The target was the ethanolamine utilization protein EutQ from Pseudomonadota.

Target sequence: MSEVIHFQRSALQFQPYGGQPVERAALCRLIGAADSQTMGAGIACFDGCSIEWTVLYDELIVVLEGHFRLRLGDRVVEAGPGDVIWVPEHTALAYEGEQARVFYALYPVDWQTRNA

Starting nanobody, numbered sequentially along the chain: QVQLVESGGGMVQPGGSLRLSCAASGFTSKIFVMSWVRRAPGKGPEWVSTIFVKNGKANYADSVKGRFTISRDNAKNTLYLQMNSLKPEDTALYYCAAPSDDDNFQHWGQGTQVTVSS

Co-folded model of the target and the binder:
Amino acid sequence: MSEVIHFQRSALQFQPYGGQPVERAALCRLIGAADSQTMGAGIACFDGCSIEWTVLYDELIVVLEGHFRLRLGDRVVEAGPGDVIWVPEHTALAYEGEQARVFYALYPVDWQTRNA
Amino acid sequence: QVQLVESGGGMVQPGGSLRLSCAASGFTSKIFVMSWVRRAPGKGPEWVSTIFVKNGKANYADSVKGRFTISRDNAKNTLYLQMNSLKPEDTALYYCAAPSDDDNFQHWGQGTQVTVSS
């Protein structure tokens, strides 16, 4: 059952991400497979870390605060508040930042269980 | 300590074959997906193939589809990449990758060099 959900900033609960202490990398999942059959979304924070990943979904990232970097081997995408980054499925990358907070949306939400 | 160790690289002529292996150890939770990623000289990382552990389904980059086959021995926690009809463009350092635990953080091996020389 789908309904409108208001995620107030002051009520967000963050968990450590990427094997880092929560102050260096953190994730707050907002919309997951229990809420949606299509997209997922959340908030992530990065501060003095480099989290390697190969995305198994399409991802849009909007920088909300701080300085965000997306490392693509020797190439680096630097982004500040208001910038948007499109990350297609199967991009190998590292998430980095200084006091960075980003919104992300991804498709498909059930990527961990889906035959892609 | 999580470890991924790639092996099986080497030099081969165009049209040849190689089989890469990746031994995974030290994971405390179930690995649900494993990938091969390669880095050619002067280029950034390029995804090659992914296999999902539960159902064995595999996906391939267009550049290798039909020539490469990813597989996994679940009992030995070993990932393979069978590379056939190799081309000079396949020359790269090949890495295997797997997420650790539930945080979706990927671990990478040291890589194994594949060189296809004409």

All structures and binding outcomes described here were predicted by a model rather than measured.

## Design 1: Q106W

Q106W, in the binder's CDR3, was predicted to diminish binding. Neither this design nor the starting nanobody could be placed reliably on EutQ, so contacts could not explain the loss.

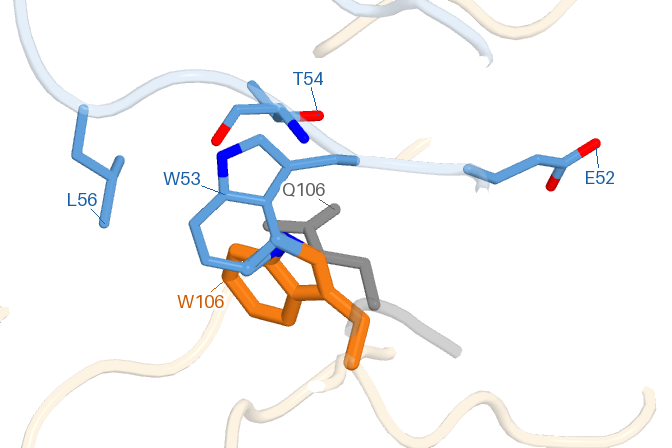
Q106W near target E52, W53, T54 and L56, with the old side chain gray, the new one orange and target residues blue. The close-ups each come from a single predicted structure, whose polar contacts are dashed; some don't hold up in repeat predictions, and the text doesn't count them.

## Design 2: F32T

F32T, in CDR1, raised predicted affinity and became the parent for the next design. A credible binding pose emerged, with the small, polar threonine resting against target Q112 and hydrogen bonding to its backbone.

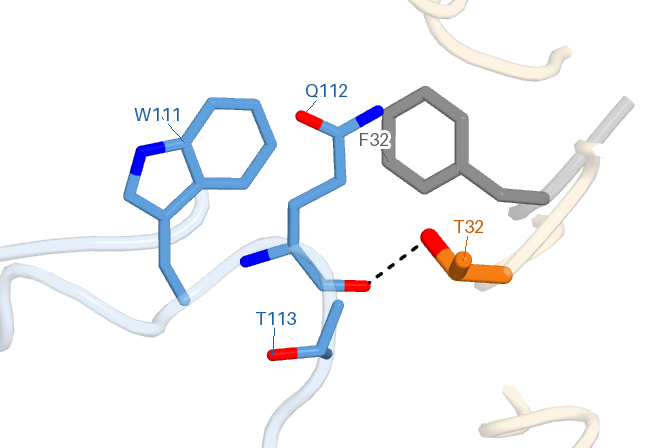
F32T beside target W111, Q112 and T113.

## Design 3: N55T

The CDR2 substitution N55T left predicted binding about the same and was not kept. Threonine preserved asparagine's packing and hydrogen bond to the backbone of target N115, and added contact with neighboring A116 brought no evident benefit.

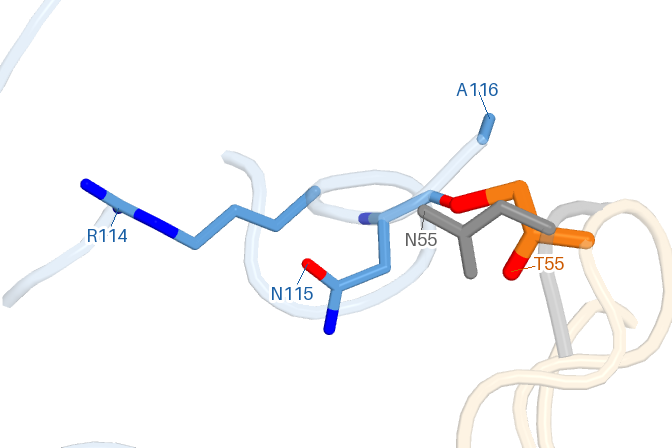
N55T with target R114, N115 and A116.

## Design 4: F105S

With F105S in CDR3, predicted affinity hardly moved, and the parent stayed. Phenylalanine had covered target G18 and G19, whereas serine reached only G18, suggesting that the ring contributed little at this stage.

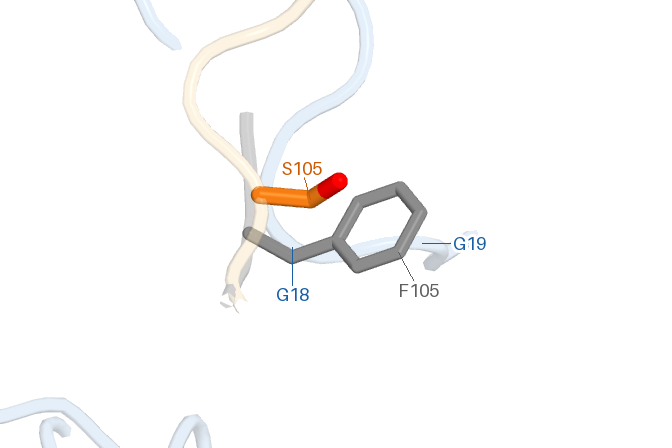
F105S next to target G18 and G19.

## Design 5: P99V

P99V, in CDR3, was predicted to boost binding and was carried forward. Like proline, valine sat against target W53 and W111, while binder V33 gained contact with target Q112. The branched side chain may have fitted the tryptophans better, or removing proline may have relaxed the loop.

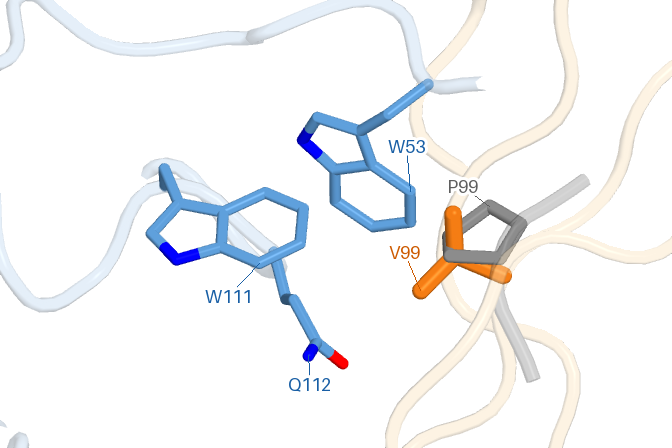
P99V with target W53, W111 and Q112.

## Design 6: Q106F

Q106F brought a large predicted gain and became the new parent. Glutamine had touched target W53 and hydrogen bonded to the backbone of target T54; phenylalanine gave up that bond and packed against both residues. Nearby, binder D103 gained a backbone hydrogen bond to target Q112, and binder N104 reached target W111. A nonpolar ring here probably helped seat the whole loop.

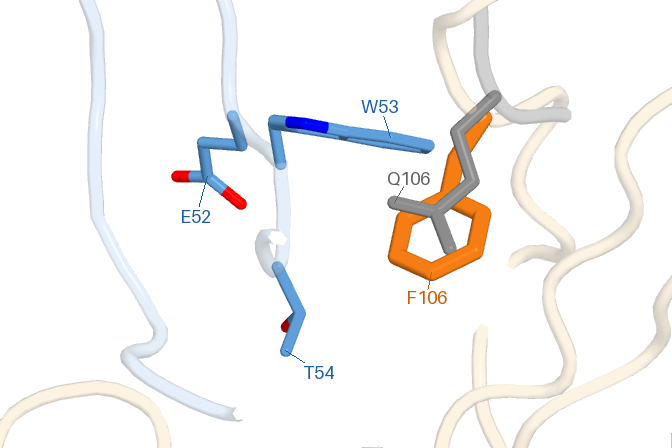
Q106F beside target E52, W53 and T54.

## Design 7: F105Q and F106I

The design combining F105Q and F106I was predicted to bind far more weakly than the parent. Glutamine only grazed the target loop where F105 had met Y17 and G18, and isoleucine held target W53 but not T54. The pose shifted, and binder D103 and N104 lost backbone hydrogen bonds. Either substitution could have been responsible.

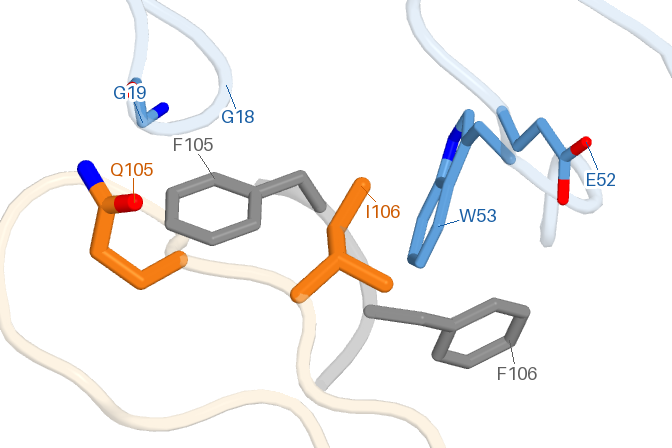
F105Q and F106I near target G18, G19, E52 and W53, with the old binder laid onto the new pose.

## Design 8: T32I

T32I sharply lowered predicted affinity. In the parent, threonine had hydrogen bonded to target Q112; with isoleucine, the binder had no reliable pose. Phenylalanine had behaved similarly at the start, so this position probably needed threonine's hydroxyl, its small size or both.

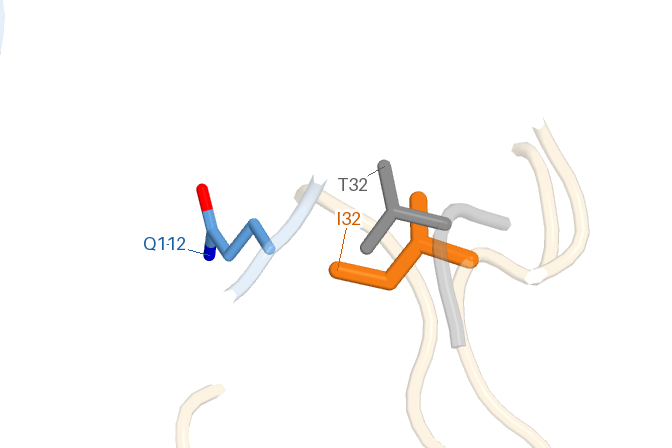
T32I with target Q112.

## Design 9: N55G

The modelled interface deteriorated with N55G. Asparagine's hydrogen bond to the target backbone, by now at R114, disappeared, and glycine only skimmed target N115 and A116. Binder T32 and K54 also lost their hold on target Q112 and T113, respectively. Since threonine had been tolerated earlier, glycine's missing side chain or extra flexibility may have loosened this region.

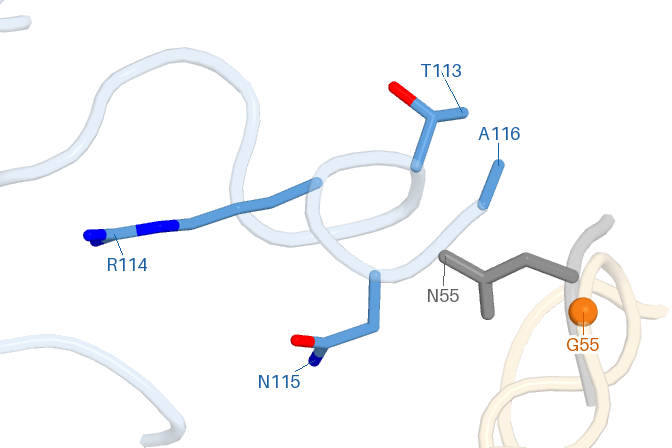
N55G alongside target T113, R114, N115 and A116.

## Design 10: K54T

K54T, in CDR2, was predicted to be neutral and was not retained. Lysine had leaned on target T113, which the shorter threonine scarcely reached, so that contact appeared dispensable. Binder T32 also lost its hydrogen bond to target Q112, suggesting that this bond alone did not explain the value of T32.

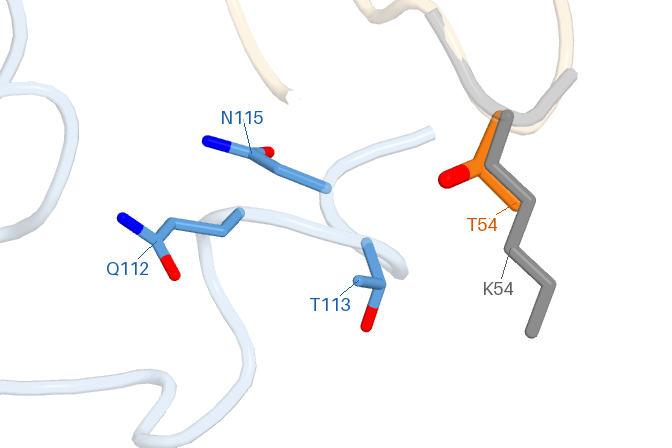
K54T near target Q112, T113 and N115.

## Design 11: N104D and F105Y

Together, N104D and F105Y were predicted to bind more tightly, and both entered the parent. Aspartate kept the backbone hydrogen bond to target Y17 and the contact with W111, adding packing against target L27 and a salt bridge to R29. Tyrosine lay against target Y17 and G18 just as phenylalanine had. The new charge pair was a plausible source of the gain, but neither substitution was tested alone.

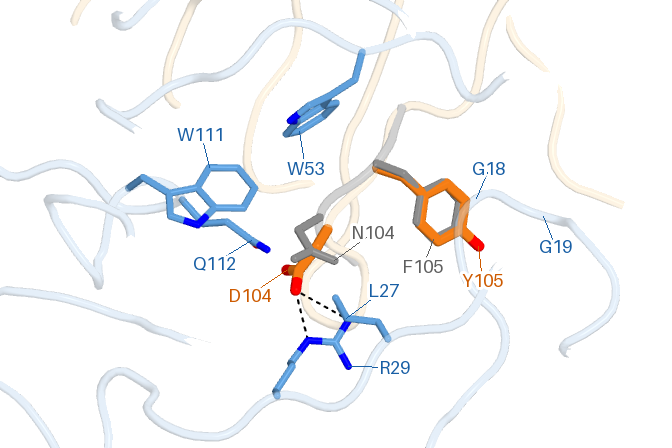
N104D and F105Y among target G18, L27, R29 and W111.

## Design 12: Y105L

Y105L caused a large predicted loss. Leucine kept tyrosine's contacts with target Y17 and G18 and even reached I51 and W53. However, binder D104 left target L27, and binder N55 lost its hydrogen bond to target R114. These changes did not readily explain so steep a drop.

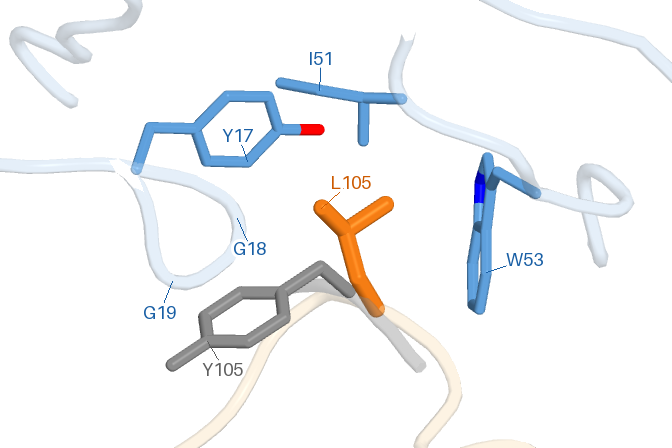
Y105L with target Y17, G18, I51 and W53.

## Design 13: N55Y and S100N

Pairing N55Y with S100N made little difference to predicted affinity, and neither was kept. Tyrosine traded the hydrogen bond to target R114 for packing on N115, perhaps compensating as glycine could not. In CDR3, residue 100 merely brushed target Q112 before and after.

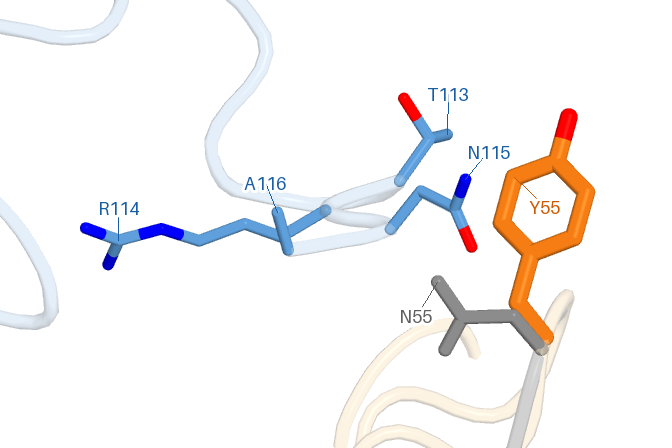
N55Y beside target T113, R114, N115 and A116.

## Design 14: Y105K and F106A

With Y105K and F106A, the modelled interface deteriorated severely. The rings had engaged target Y17, G18, W53 and T54. Without them the binder adopted a different pose, with alanine against target Q112 and T113 and lysine hardly engaged. The aromatic pair seemed to help set the binder's orientation.

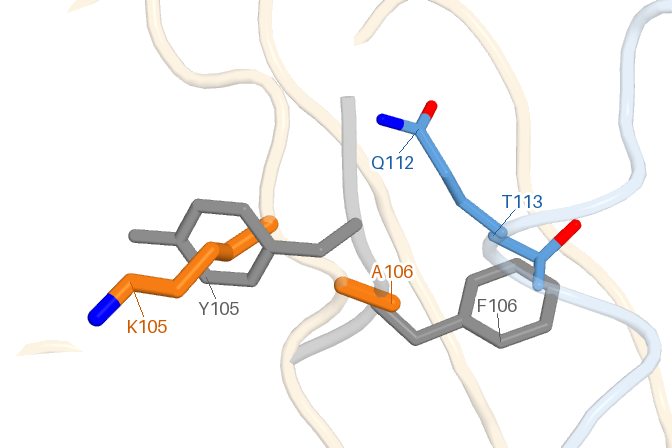
Y105K and F106A near target Q112 and T113, with the old binder laid onto the new pose.

## Design 15: S100V

Predicted binding held steady with S100V, leaving the parent in place. Serine had only just reached target Q112, and valine found no lasting partner. Elsewhere, gains such as a salt bridge from binder D102 to target R29 may have offset lost packing in CDR1 and CDR2.

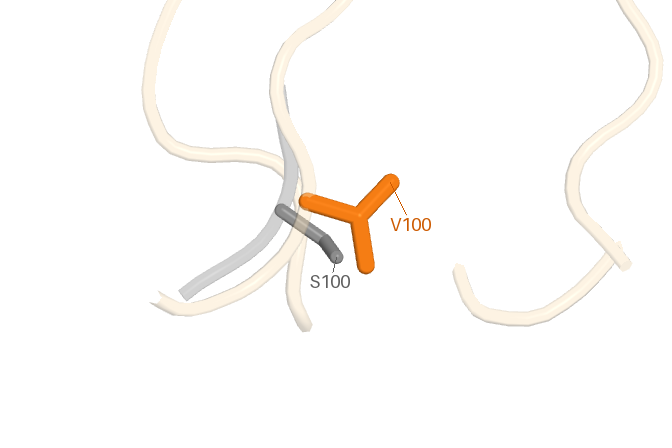
S100V, with no target residue close enough to be drawn.

## Design 16: D101Y

D101Y, in CDR3, gave neither a predicted gain nor a loss and was set aside. Both side chains made only glancing contact with target Q112, which probably explained why size and charge mattered so little.

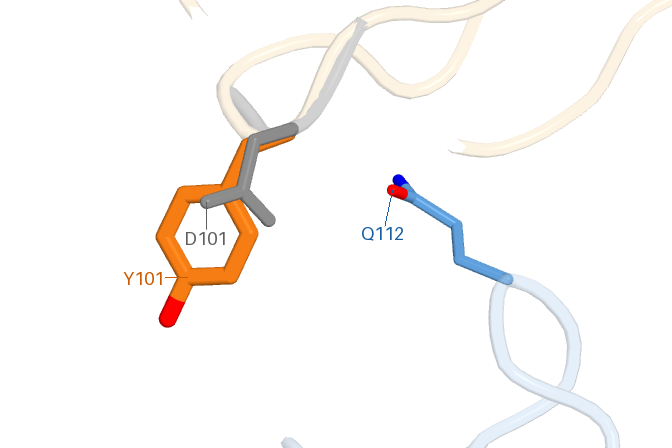
D101Y near target Q112.

## Design 17: D104N and F106Q

Restoring the starting residues with D104N and F106Q was predicted to diminish binding greatly. Asparagine lost the salt bridge to target R29, the packing on L27 and W111, and the backbone hydrogen bond to Y17. Glutamine recovered its bond to the backbone of target T54, apparently too little to compensate. The result agreed with the earlier gains, without separating the two substitutions.

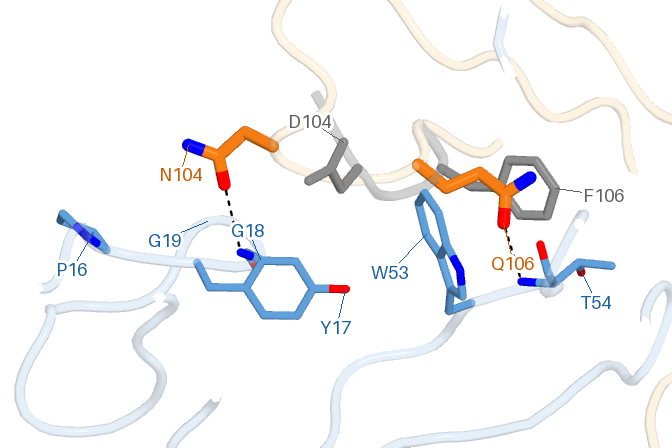
D104N and F106Q near target Y17, G18, W53 and T54, with the old binder laid onto the new pose.

## Design 18: F106H

Predicted affinity was lower with F106H. Histidine touched target W53 and T54 as phenylalanine had, although binder N59 lost contact with target H90. The smaller, more polar ring was probably a poorer match for this surface.

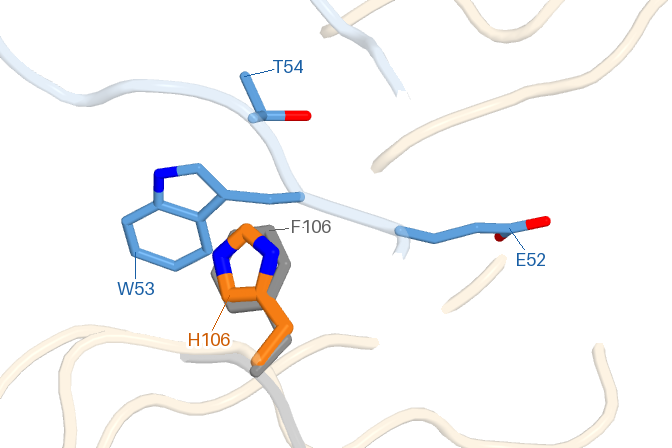
F106H beside target E52, W53 and T54.

## Design 19: D103E

D103E left the modelled interface essentially unchanged and was not adopted. Both residues hydrogen bonded to target Q112 through their own backbone, which likely made side-chain length unimportant.

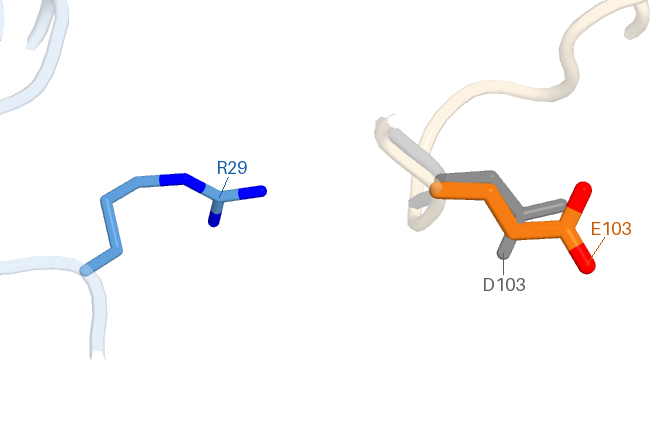
D103E with target R29.

## What the predictions favor on EutQ

Design 11 was the best overall. It carried F32T, P99V, N104D, F105Y and Q106F, had a confidently modelled interface, and was predicted to bind far more tightly than the starting nanobody.

Final sequence: QVQLVESGGGMVQPGGSLRLSCAASGFTSKITVMSWVRRAPGKGPEWVSTIFVKNGKANYADSVKGRFTISRDNAKNTLYLQMNSLKPEDTALYYCAAVSDDDDYFHWGQGTQVTVSS

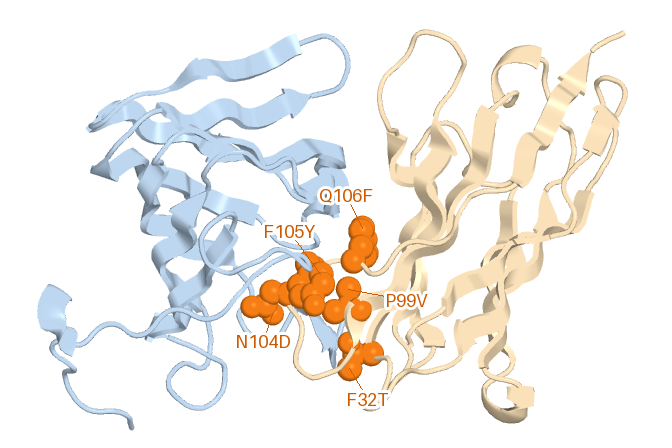
The final complex, with the target pale blue, the binder pale orange and side chains that differ from the start as orange spheres.

The predictions favored an interface built around CDR3, with valine at binder position 99 against target W53 and W111, and phenylalanine at 106 against target W53 and T54. Aspartate at 104, facing target R29, was favored jointly with tyrosine at 105, lying on target Y17 and G18. Outside CDR3, they favored a small, polar threonine at 32 beside target Q112, and a side chain at 55 able to hydrogen bond or pack with the target's C-terminal tail. Binder framework residues R39, P45, W47 and W108 also made contact but were never varied.

The substitutions tried at binder positions 54, 100, 101 and 103 made little predicted difference. The models argued against larger nonpolar residues at 32, glycine at 55, leucine at 105, and removing the rings at 105 and 106 together. A ring alone was not enough at 106: histidine fell short of phenylalanine, and tryptophan, tried only in the starting nanobody, brought a predicted loss.